The starting design is an 83-residue minibinder, and its predicted structure gives no reliable picture of how it sits on its target, bacterial NADH-quinone oxidoreductase subunit E. All structures here are computed, and all outcomes are judged from those modelled interfaces rather than measured.

The target sequence: MKVSFSPKALKEFNSFEGLFDNPKSRLLPTLHLAQREFGHLSTEVIDYVAALLNLPSAKVMQVASFYTMLHKKSVGKYEVTICTNITCAMMKSRELLAHTLKKLNVKEKDMTQDKKFTIRREECLGACDKAPALRINDTYYYNVTPEKLDKILESLPS

The starting binder: GKEEHIELIEKIGDYGIDNRPPGITAEELLYIIAYEFYLMVKDKKFFKKFYKFVEKLVKDPNLEKKLTKETFKEYLKEFRKNN

In silico complex, binder last:
Amino acid sequence: MKVSFSPKALKEFNSFEGLFDNPKSRLLPTLHLAQREFGHLSTEVIDYVAALLNLPSAKVMQVASFYTMLHKKSVGKYEVTICTNITCAMMKSRELLAHTLKKLNVKEKDMTQDKKFTIRREECLGACDKAPALRINDTYYYNVTPEKLDKILESLPS
Amino acid sequence: GKEEHIELIEKIGDYGIDNRPPGITAEELLYIIAYEFYLMVKDKKFFKKFYKFVEKLVKDPNLEKKLTKETFKEYLKEFRKNN
Repeated sequence: MKVSFSPKALKEFNSFEGLFDNPKSRLLPTLHLAQREFGHLSTEVIDYVAALLNLPSAKVMQVASFYTMLHKKSVGKYEVTICTNITCAMMKSRELLAHTLKKLNVKEKDMTQDKKFTIRREECLGACDKAPALRINDTYYYNVTPEKLDKILESLPS
Repeated sequence: GKEEHIELIEKIGDYGIDNRPPGITAEELLYIIAYEFYLMVKDKKFFKKFYKFVEKLVKDPNLEKKLTKETFKEYLKEFRKNN
């Protein structure tokens, strides 16, 4: 199967030059875009991104393998990562995680039946004073109550 | 604000430096730190200032052996003073 960005994704890719002058600095944004576009970062997707940026595929794979936000296997359209930093707001964050799993009727790391969501936990450094914190794909949310979470999830298109 | 942003960058940097895998250069790590900060805050104006500062840091041919959590704090003090 050939891998290539859609016209919309390619427009976004080309827009990165306004923020990132160096191909190495564009690598992480491009990998996030590719994951959104293709669902996960297969070796074919890795090779495609490497070609777009004129970087060695091995380097691209190293970066992709390092970051827990980047997936080499299929996940739901929205990956909800709840920060469960043990030293910050552990009680509220664990309650938020439990609420989310119950609301979506899904186990951690599994995909919801409609393939819309995957829920996971992570230690998110730097968010302690804004806990509970979560990330949906590449967007961060802070001070998230269960009610706020429900509204956020309801706002996400299918 | 500016001080809150710099504190966040320091925390992201400390984590990245502590957890830097083999094969990721100091240059690459600094770009990664900047982008993670941008994802968390989305303050484009502040990000552009910090990104330009990172571009200066990566031109240092000795960056690879100089980069530690301690020197990163010193870089941020320099950034704070000039921005």

What happens when M40K and Y51K put lysines into the binder's second and third helices?

The design is predicted to bind worse than the start, which remains the incumbent. Two largely nonpolar side chains become charged, but with neither design reliably placed, contacts cannot explain the loss.

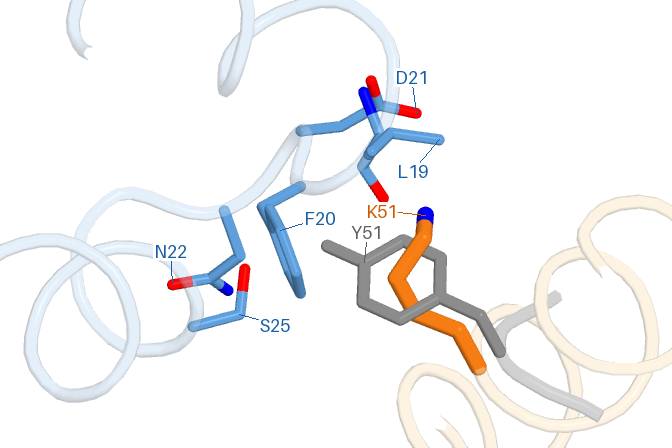
Y51K, with the old side chain in gray, the new one in orange, and target L19, F20, D21, N22 and S25 in blue. In every panel, a dashed line is a polar contact in that particular model; the text goes by what most predictions agree on, which may be fewer bonds.

How does K11Y, in the first helix, fare?

It is expected to reduce affinity and is dropped. An aromatic ring replaces a positive charge, but the binder's placement is still too uncertain to suggest why that matters.

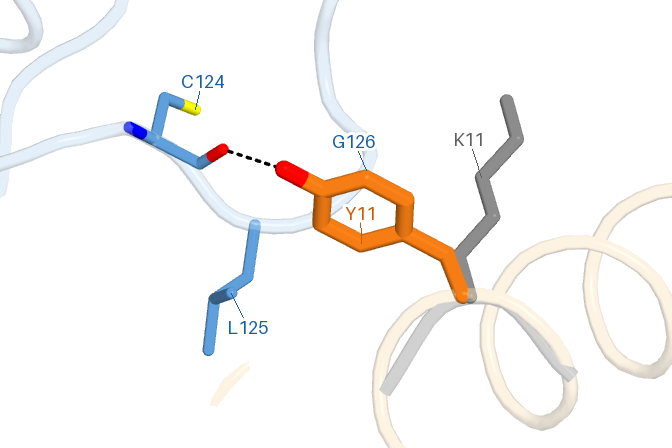
K11Y, shown with target C124, L125 and G126.

What about K48R, which trades one positive side chain for another in the third helix?

This brings a large predicted gain and becomes the incumbent. The binder now has a defined position, with R48 forming a salt bridge to target D21 and a hydrogen bond to the backbone of target L19. Arginine's flat guanidinium group can donate hydrogen bonds over a wider span than lysine's single amine, which may let it hold both partners and anchor the helix.

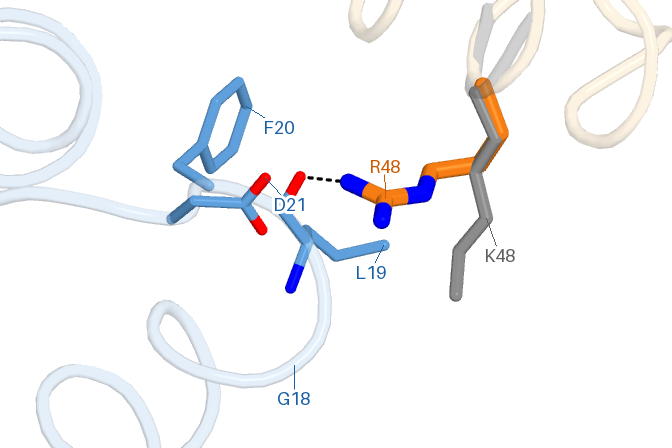
K48R beside target L19, F20 and D21, with the old binder laid onto the new pose.

What does L39F do in the second helix?

It is predicted to impair binding severely, so leucine stays. L39 only grazes target Y67 and H71, whereas phenylalanine lies against target H32, M69, D138 and Y140. The binder shifts, gaining some contacts but pulling its Y15 off target L70 and K73 and its I24 off target Q62. The ring seems to fit only by displacing other parts of the interface.

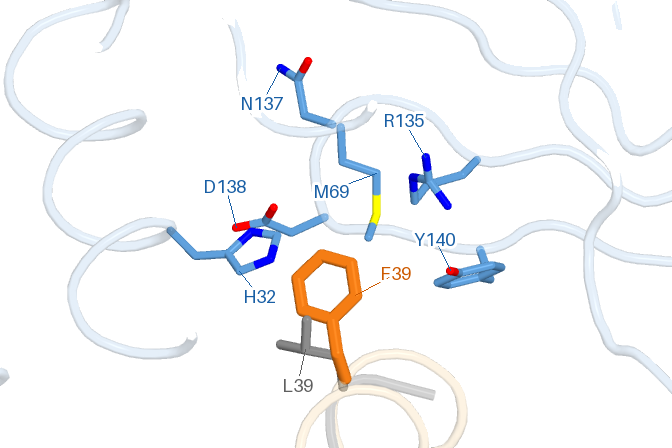
L39F among target H32, M69, D138 and Y140, with the old binder superimposed on the new pose.

How do E27D in the second helix and Y51F in the third work together?

The pair is predicted to bind far worse and is discarded. The shorter D27 keeps the salt bridge to target K24 but no longer packs against it. F51 still rests on target F20 and S25, yet without tyrosine's hydroxyl it loses hydrogen bonds to S25 and the backbone of target D21. The binder also moves. Those missing bonds are a plausible cause, though the two changes cannot be separated.

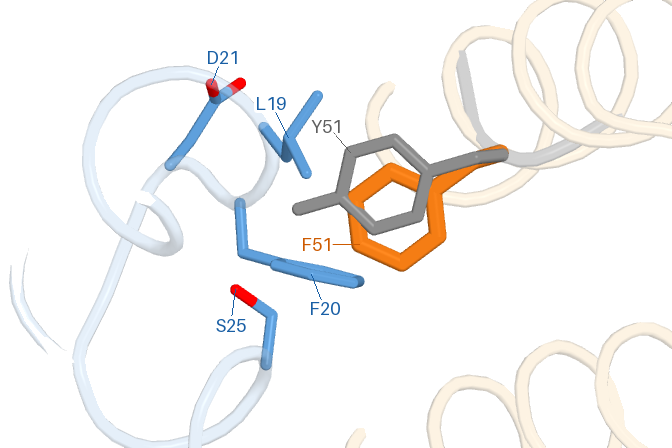
Y51F near target F20, D21 and S25, with the old binder laid onto the new pose.

What if Y15V and E28D shrink side chains in the first and second helices?

Together they are expected to enhance affinity, and both enter the incumbent. V15 covers target L70 and K73 as tyrosine does, and D28 retains glutamate's packing and salt bridge with target K59. Binder N19 additionally meets target K73. Smaller side chains may allow a closer fit with the same partners, but neither change can claim the credit alone.

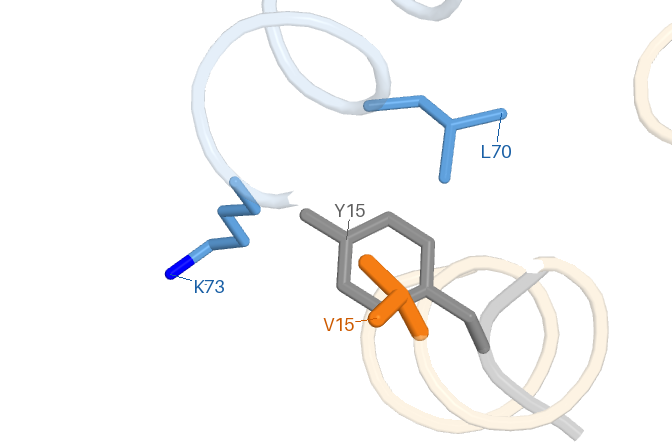
Y15V with target L70 and K73.

What does M40K do by itself?

Predicted binding is about the same, and the incumbent keeps methionine. M40 leans on target K109, while lysine instead donates a hydrogen bond to the backbone of target S74. Nearby binder residues add hydrogen bonds, but binder Y35 leaves target F20, so the exchanges appear to balance.

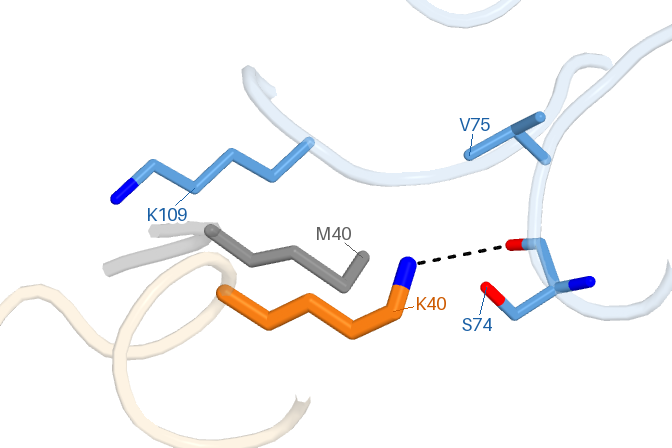
M40K with target S74, V75 and K109.

And M40R combined with Y31L, both in the second helix?

The result is a predicted loss, and neither is kept. R40 reaches the backbone of target S74 much as lysine does. L31 preserves the packing on target K24 and S25 but cannot make tyrosine's hydrogen bond to target N22, and binder E55 loses its bond to N22 as well. Since lysine at 40 is tolerated, suspicion falls on Y31L, although arginine could contribute.

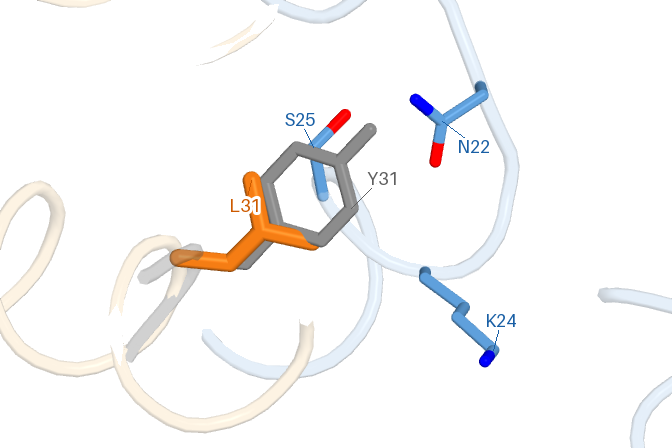
Y31L with target N22, K24 and S25.

How does the second helix respond to Y38R?

Expected affinity hardly moves, so tyrosine remains. Y38 lies against target L19, whereas arginine finds no lasting partner. Elsewhere, contacts come and go: binder I32 gains packing on target Y67, for example, while binder E36 loses its hydrogen bond to that residue. The ring at 38 appears dispensable in this setting.

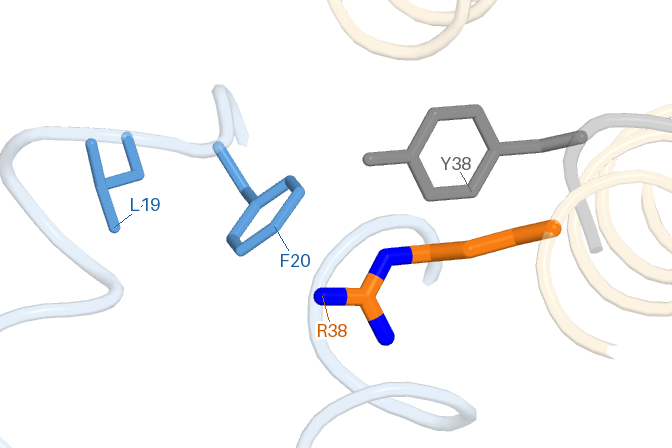
Y38R with target L19 and F20.

What comes of V58I, which adds one carbon in the third helix?

It is predicted to improve binding and joins the incumbent. Neither valine nor isoleucine consistently touches the target, so the effect is probably indirect, perhaps through how the binder's helices fit together. New packing appears between binder D28 and target V63, binder I32 and target Y67, and binder Y38 and target F20. This seems to outweigh binder Y35 leaving F20 and binder E36 losing a hydrogen bond to target H71.

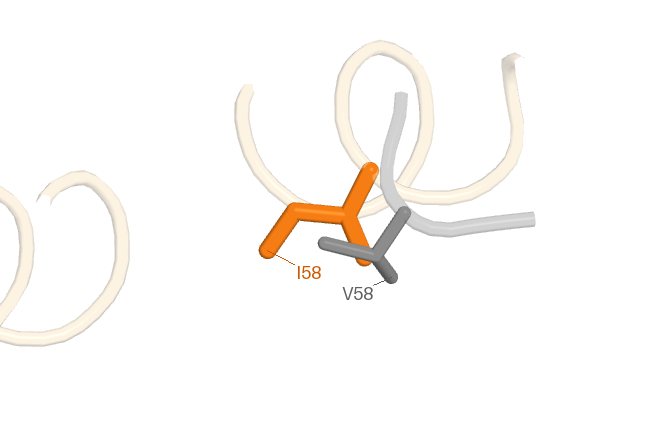
V58I, with no target residue near enough to draw.

What is the effect of F47Y, which adds a hydroxyl in the third helix?

There is no appreciable predicted change, and phenylalanine is retained. F47 contacts target L19 and F20. Tyrosine stays on L19 and bonds to its backbone but gives up F20, which binder Y35 picks up. The new hydrogen bond may simply offset the ring's lost packing.

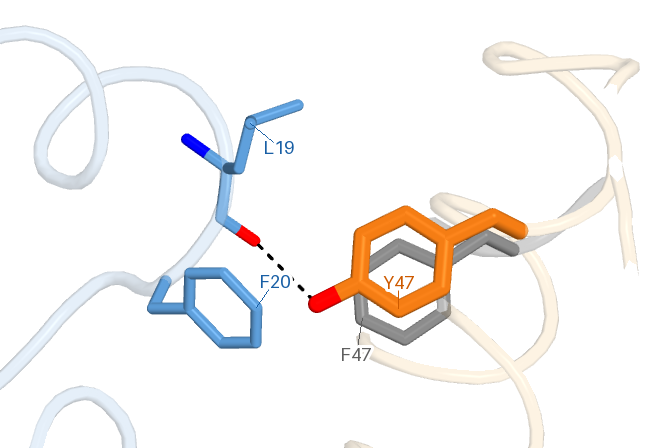
F47Y with target L19 and F20.

What if Y51F is paired with E36D in the second helix?

This design is expected to reduce affinity sharply and is set aside. D36 still packs on target Y67, exchanging glutamate's hydrogen bond there for bonds to target H71 and S74. F51 again lacks the bonds to target D21 and S25, and binder Y38 comes away from target L19 and F20. Two large losses sharing Y51F point toward the hydroxyl, although neither isolates it.

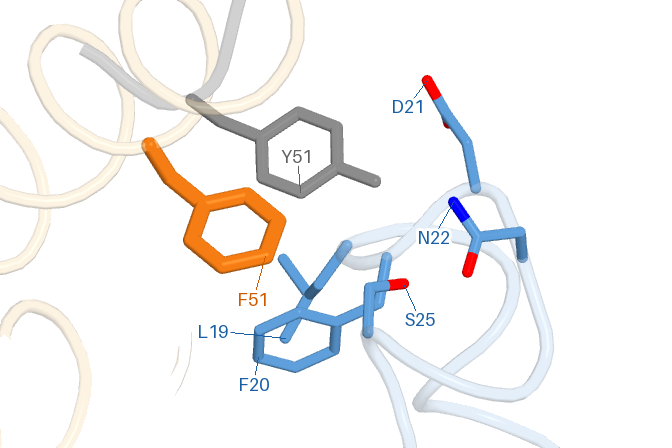
Y51F with target F20, D21, N22 and S25.

How do I24E, in the loop between the first two helices, and Y38H turn out?

They give a large predicted loss, leaving the incumbent in place. I24 nestles against target Q62, V63 and F66, while glutamate keeps only F66. H38 merely brushes target L19 and F20, where tyrosine packs, and the binder changes position. Given the earlier tolerance of Y38R, a charge on the mostly nonpolar patch beneath position 24 is the likelier cause, though Y38 now has more packing to lose.

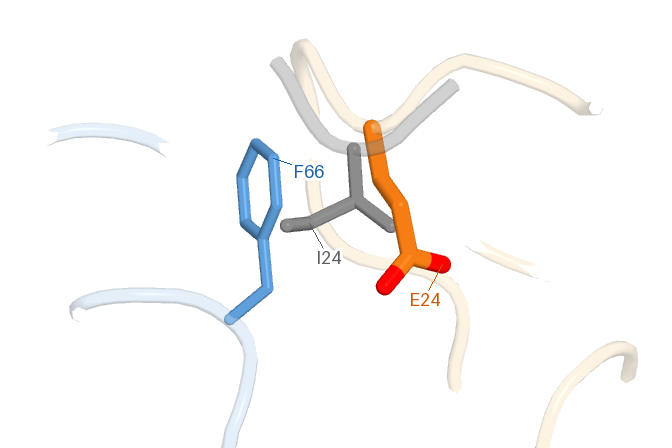
I24E beside target F66, with the old binder superimposed on the new pose.

What follows from E4K and G16Q in the first helix?

Binding is predicted to be much worse, and both are rejected. Reversing the charge at 4 removes a salt bridge to target K107. G16 sits just within reach of target F66 and L70, while glutamine makes no persistent contact. The binder shifts, and its first helix also loses contacts with target K73, K109 and D110. Charge repulsion, too little room for a side chain at 16, or both could be responsible.

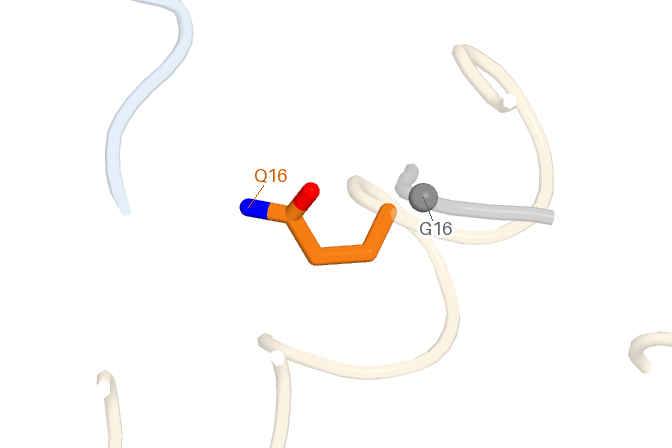
G16Q, with the old binder laid onto the new pose and no target residue near enough to draw.

Where do Y38L and R48N lead?

They are predicted to impair binding greatly and are not carried forward. Leucine loses the ring's packing on target L19 and F20. Asparagine, short and neutral, makes neither arginine's salt bridge to target D21 nor its bond to the L19 backbone, and the binder is displaced. The gain from K48R alone suggests that losing arginine accounts for much of this.

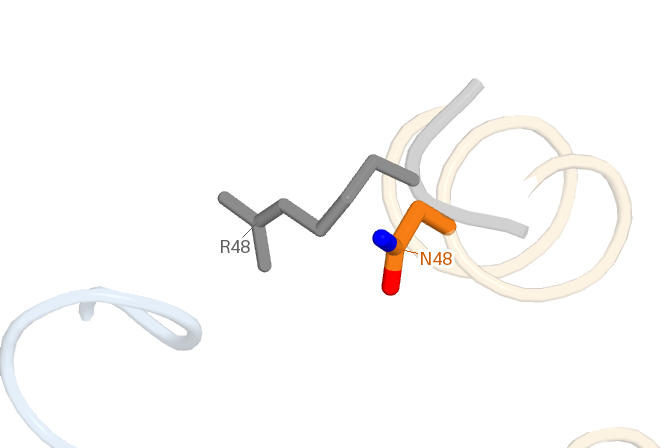
R48N, with the old binder superimposed on the new pose and no target residue within drawing range.

What happens when E27A trims a second-helix side chain to a methyl group?

The design is predicted to bind worse, so glutamate stays. Alanine cannot form the salt bridge to target K24 and finds no other partner. Several contacts rearrange elsewhere, but this single change supports the idea that an acid opposite K24 is useful.

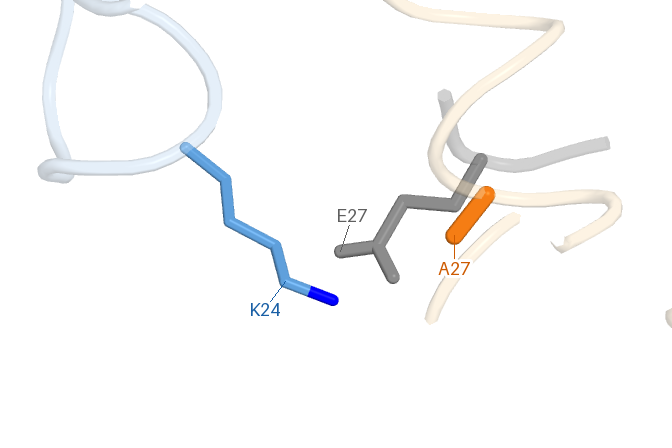
E27A with target K24.

And D28W, at the neighbouring position?

It is expected to reduce affinity, and aspartate is kept. Tryptophan maintains packing on target K59 and V63 and adds target K24 and L27, but forfeits the salt bridge to K59. Binder K11 also loses its salt bridge to target D110. Both acids seen at 28 pair with K59, suggesting that charge serves this site better than bulk.

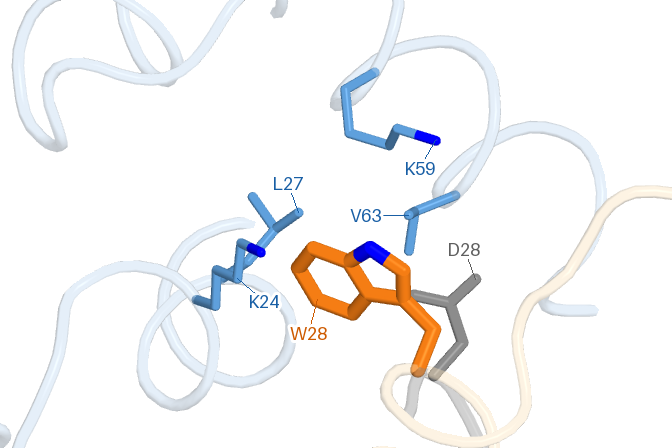
D28W among target K24, L27, K59 and V63, with the old binder laid onto the new pose.

What does E55D do by shortening an acid in the third helix?

It produces a large predicted loss, and the incumbent stands. E55 sits near the like charge of target D21 but makes a hydrogen bond to target N22. Aspartate stays near D21 and loses that bond, so it probably suffers the repulsion without the compensation. Binder Y38 also parts from target L19 and F20, which may add to the cost.

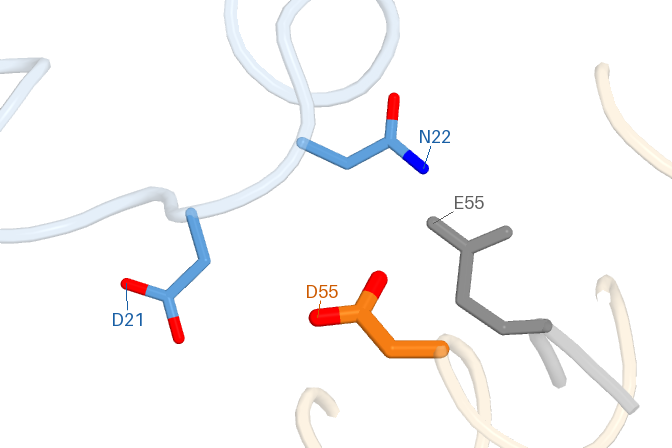
E55D with target D21 and N22.

Which design comes out best overall?

It is the one carrying Y15V, E28D, K48R and V58I, which has a confidently modelled interface and is predicted to bind far better than the start.

Its sequence: GKEEHIELIEKIGDVGIDNRPPGITAEDLLYIIAYEFYLMVKDKKFFRKFYKFVEKLIKDPNLEKKLTKETFKEYLKEFRKNN

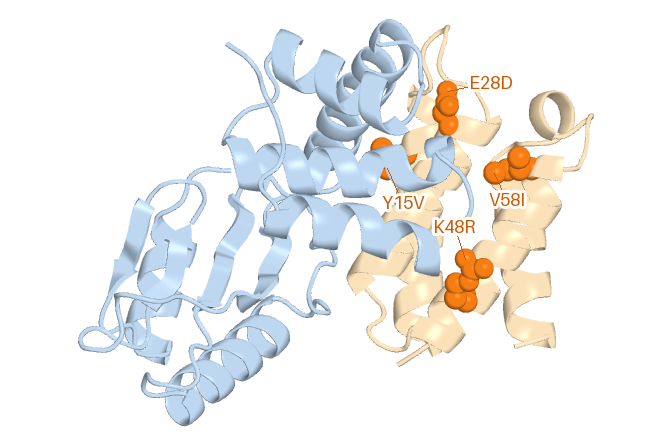
The whole final complex, with the target in pale blue, the binder in pale orange, and the side chains changed by Y15V, E28D, K48R and V58I as orange spheres.

What does this target want from a binder?

The predictions favor precise polar contacts around target residues 19 to 25. The clearest case is arginine at binder position 48, spanning target D21 and the L19 backbone. Glutamate at 55 appears to supply the length needed to reach target N22, and an acid at 27 pairs with target K24. Binder tyrosines at 51 and 31 combine packing with hydrogen bonds, though their support comes from paired changes. Either phenylalanine or tyrosine at 47 can cover target L19.

Across target V63, F66, Y67 and L70, the favored design lays the nonpolar side chains V15, I24 and I32, with its Y35 also on Y67. Complementary charges border this patch or lie beyond it: binder D28 meets target K59, binder E4 and E7 meet target K107, and binder K11 meets target D110. Isoleucine is preferred to valine at binder position 58 despite having no direct role at the interface, while positions 38 and 40 tolerate arginine and lysine respectively.

The predictions argue against large rings at binder positions 28 and 39, and against shortening or removing the groups that make the key polar contacts. Less certainly, they disfavor a charge at 24, a positive charge at 4 and added bulk at 16. Extra local packing is no assurance of a predicted gain, especially when it costs a salt bridge or moves the rest of the binder.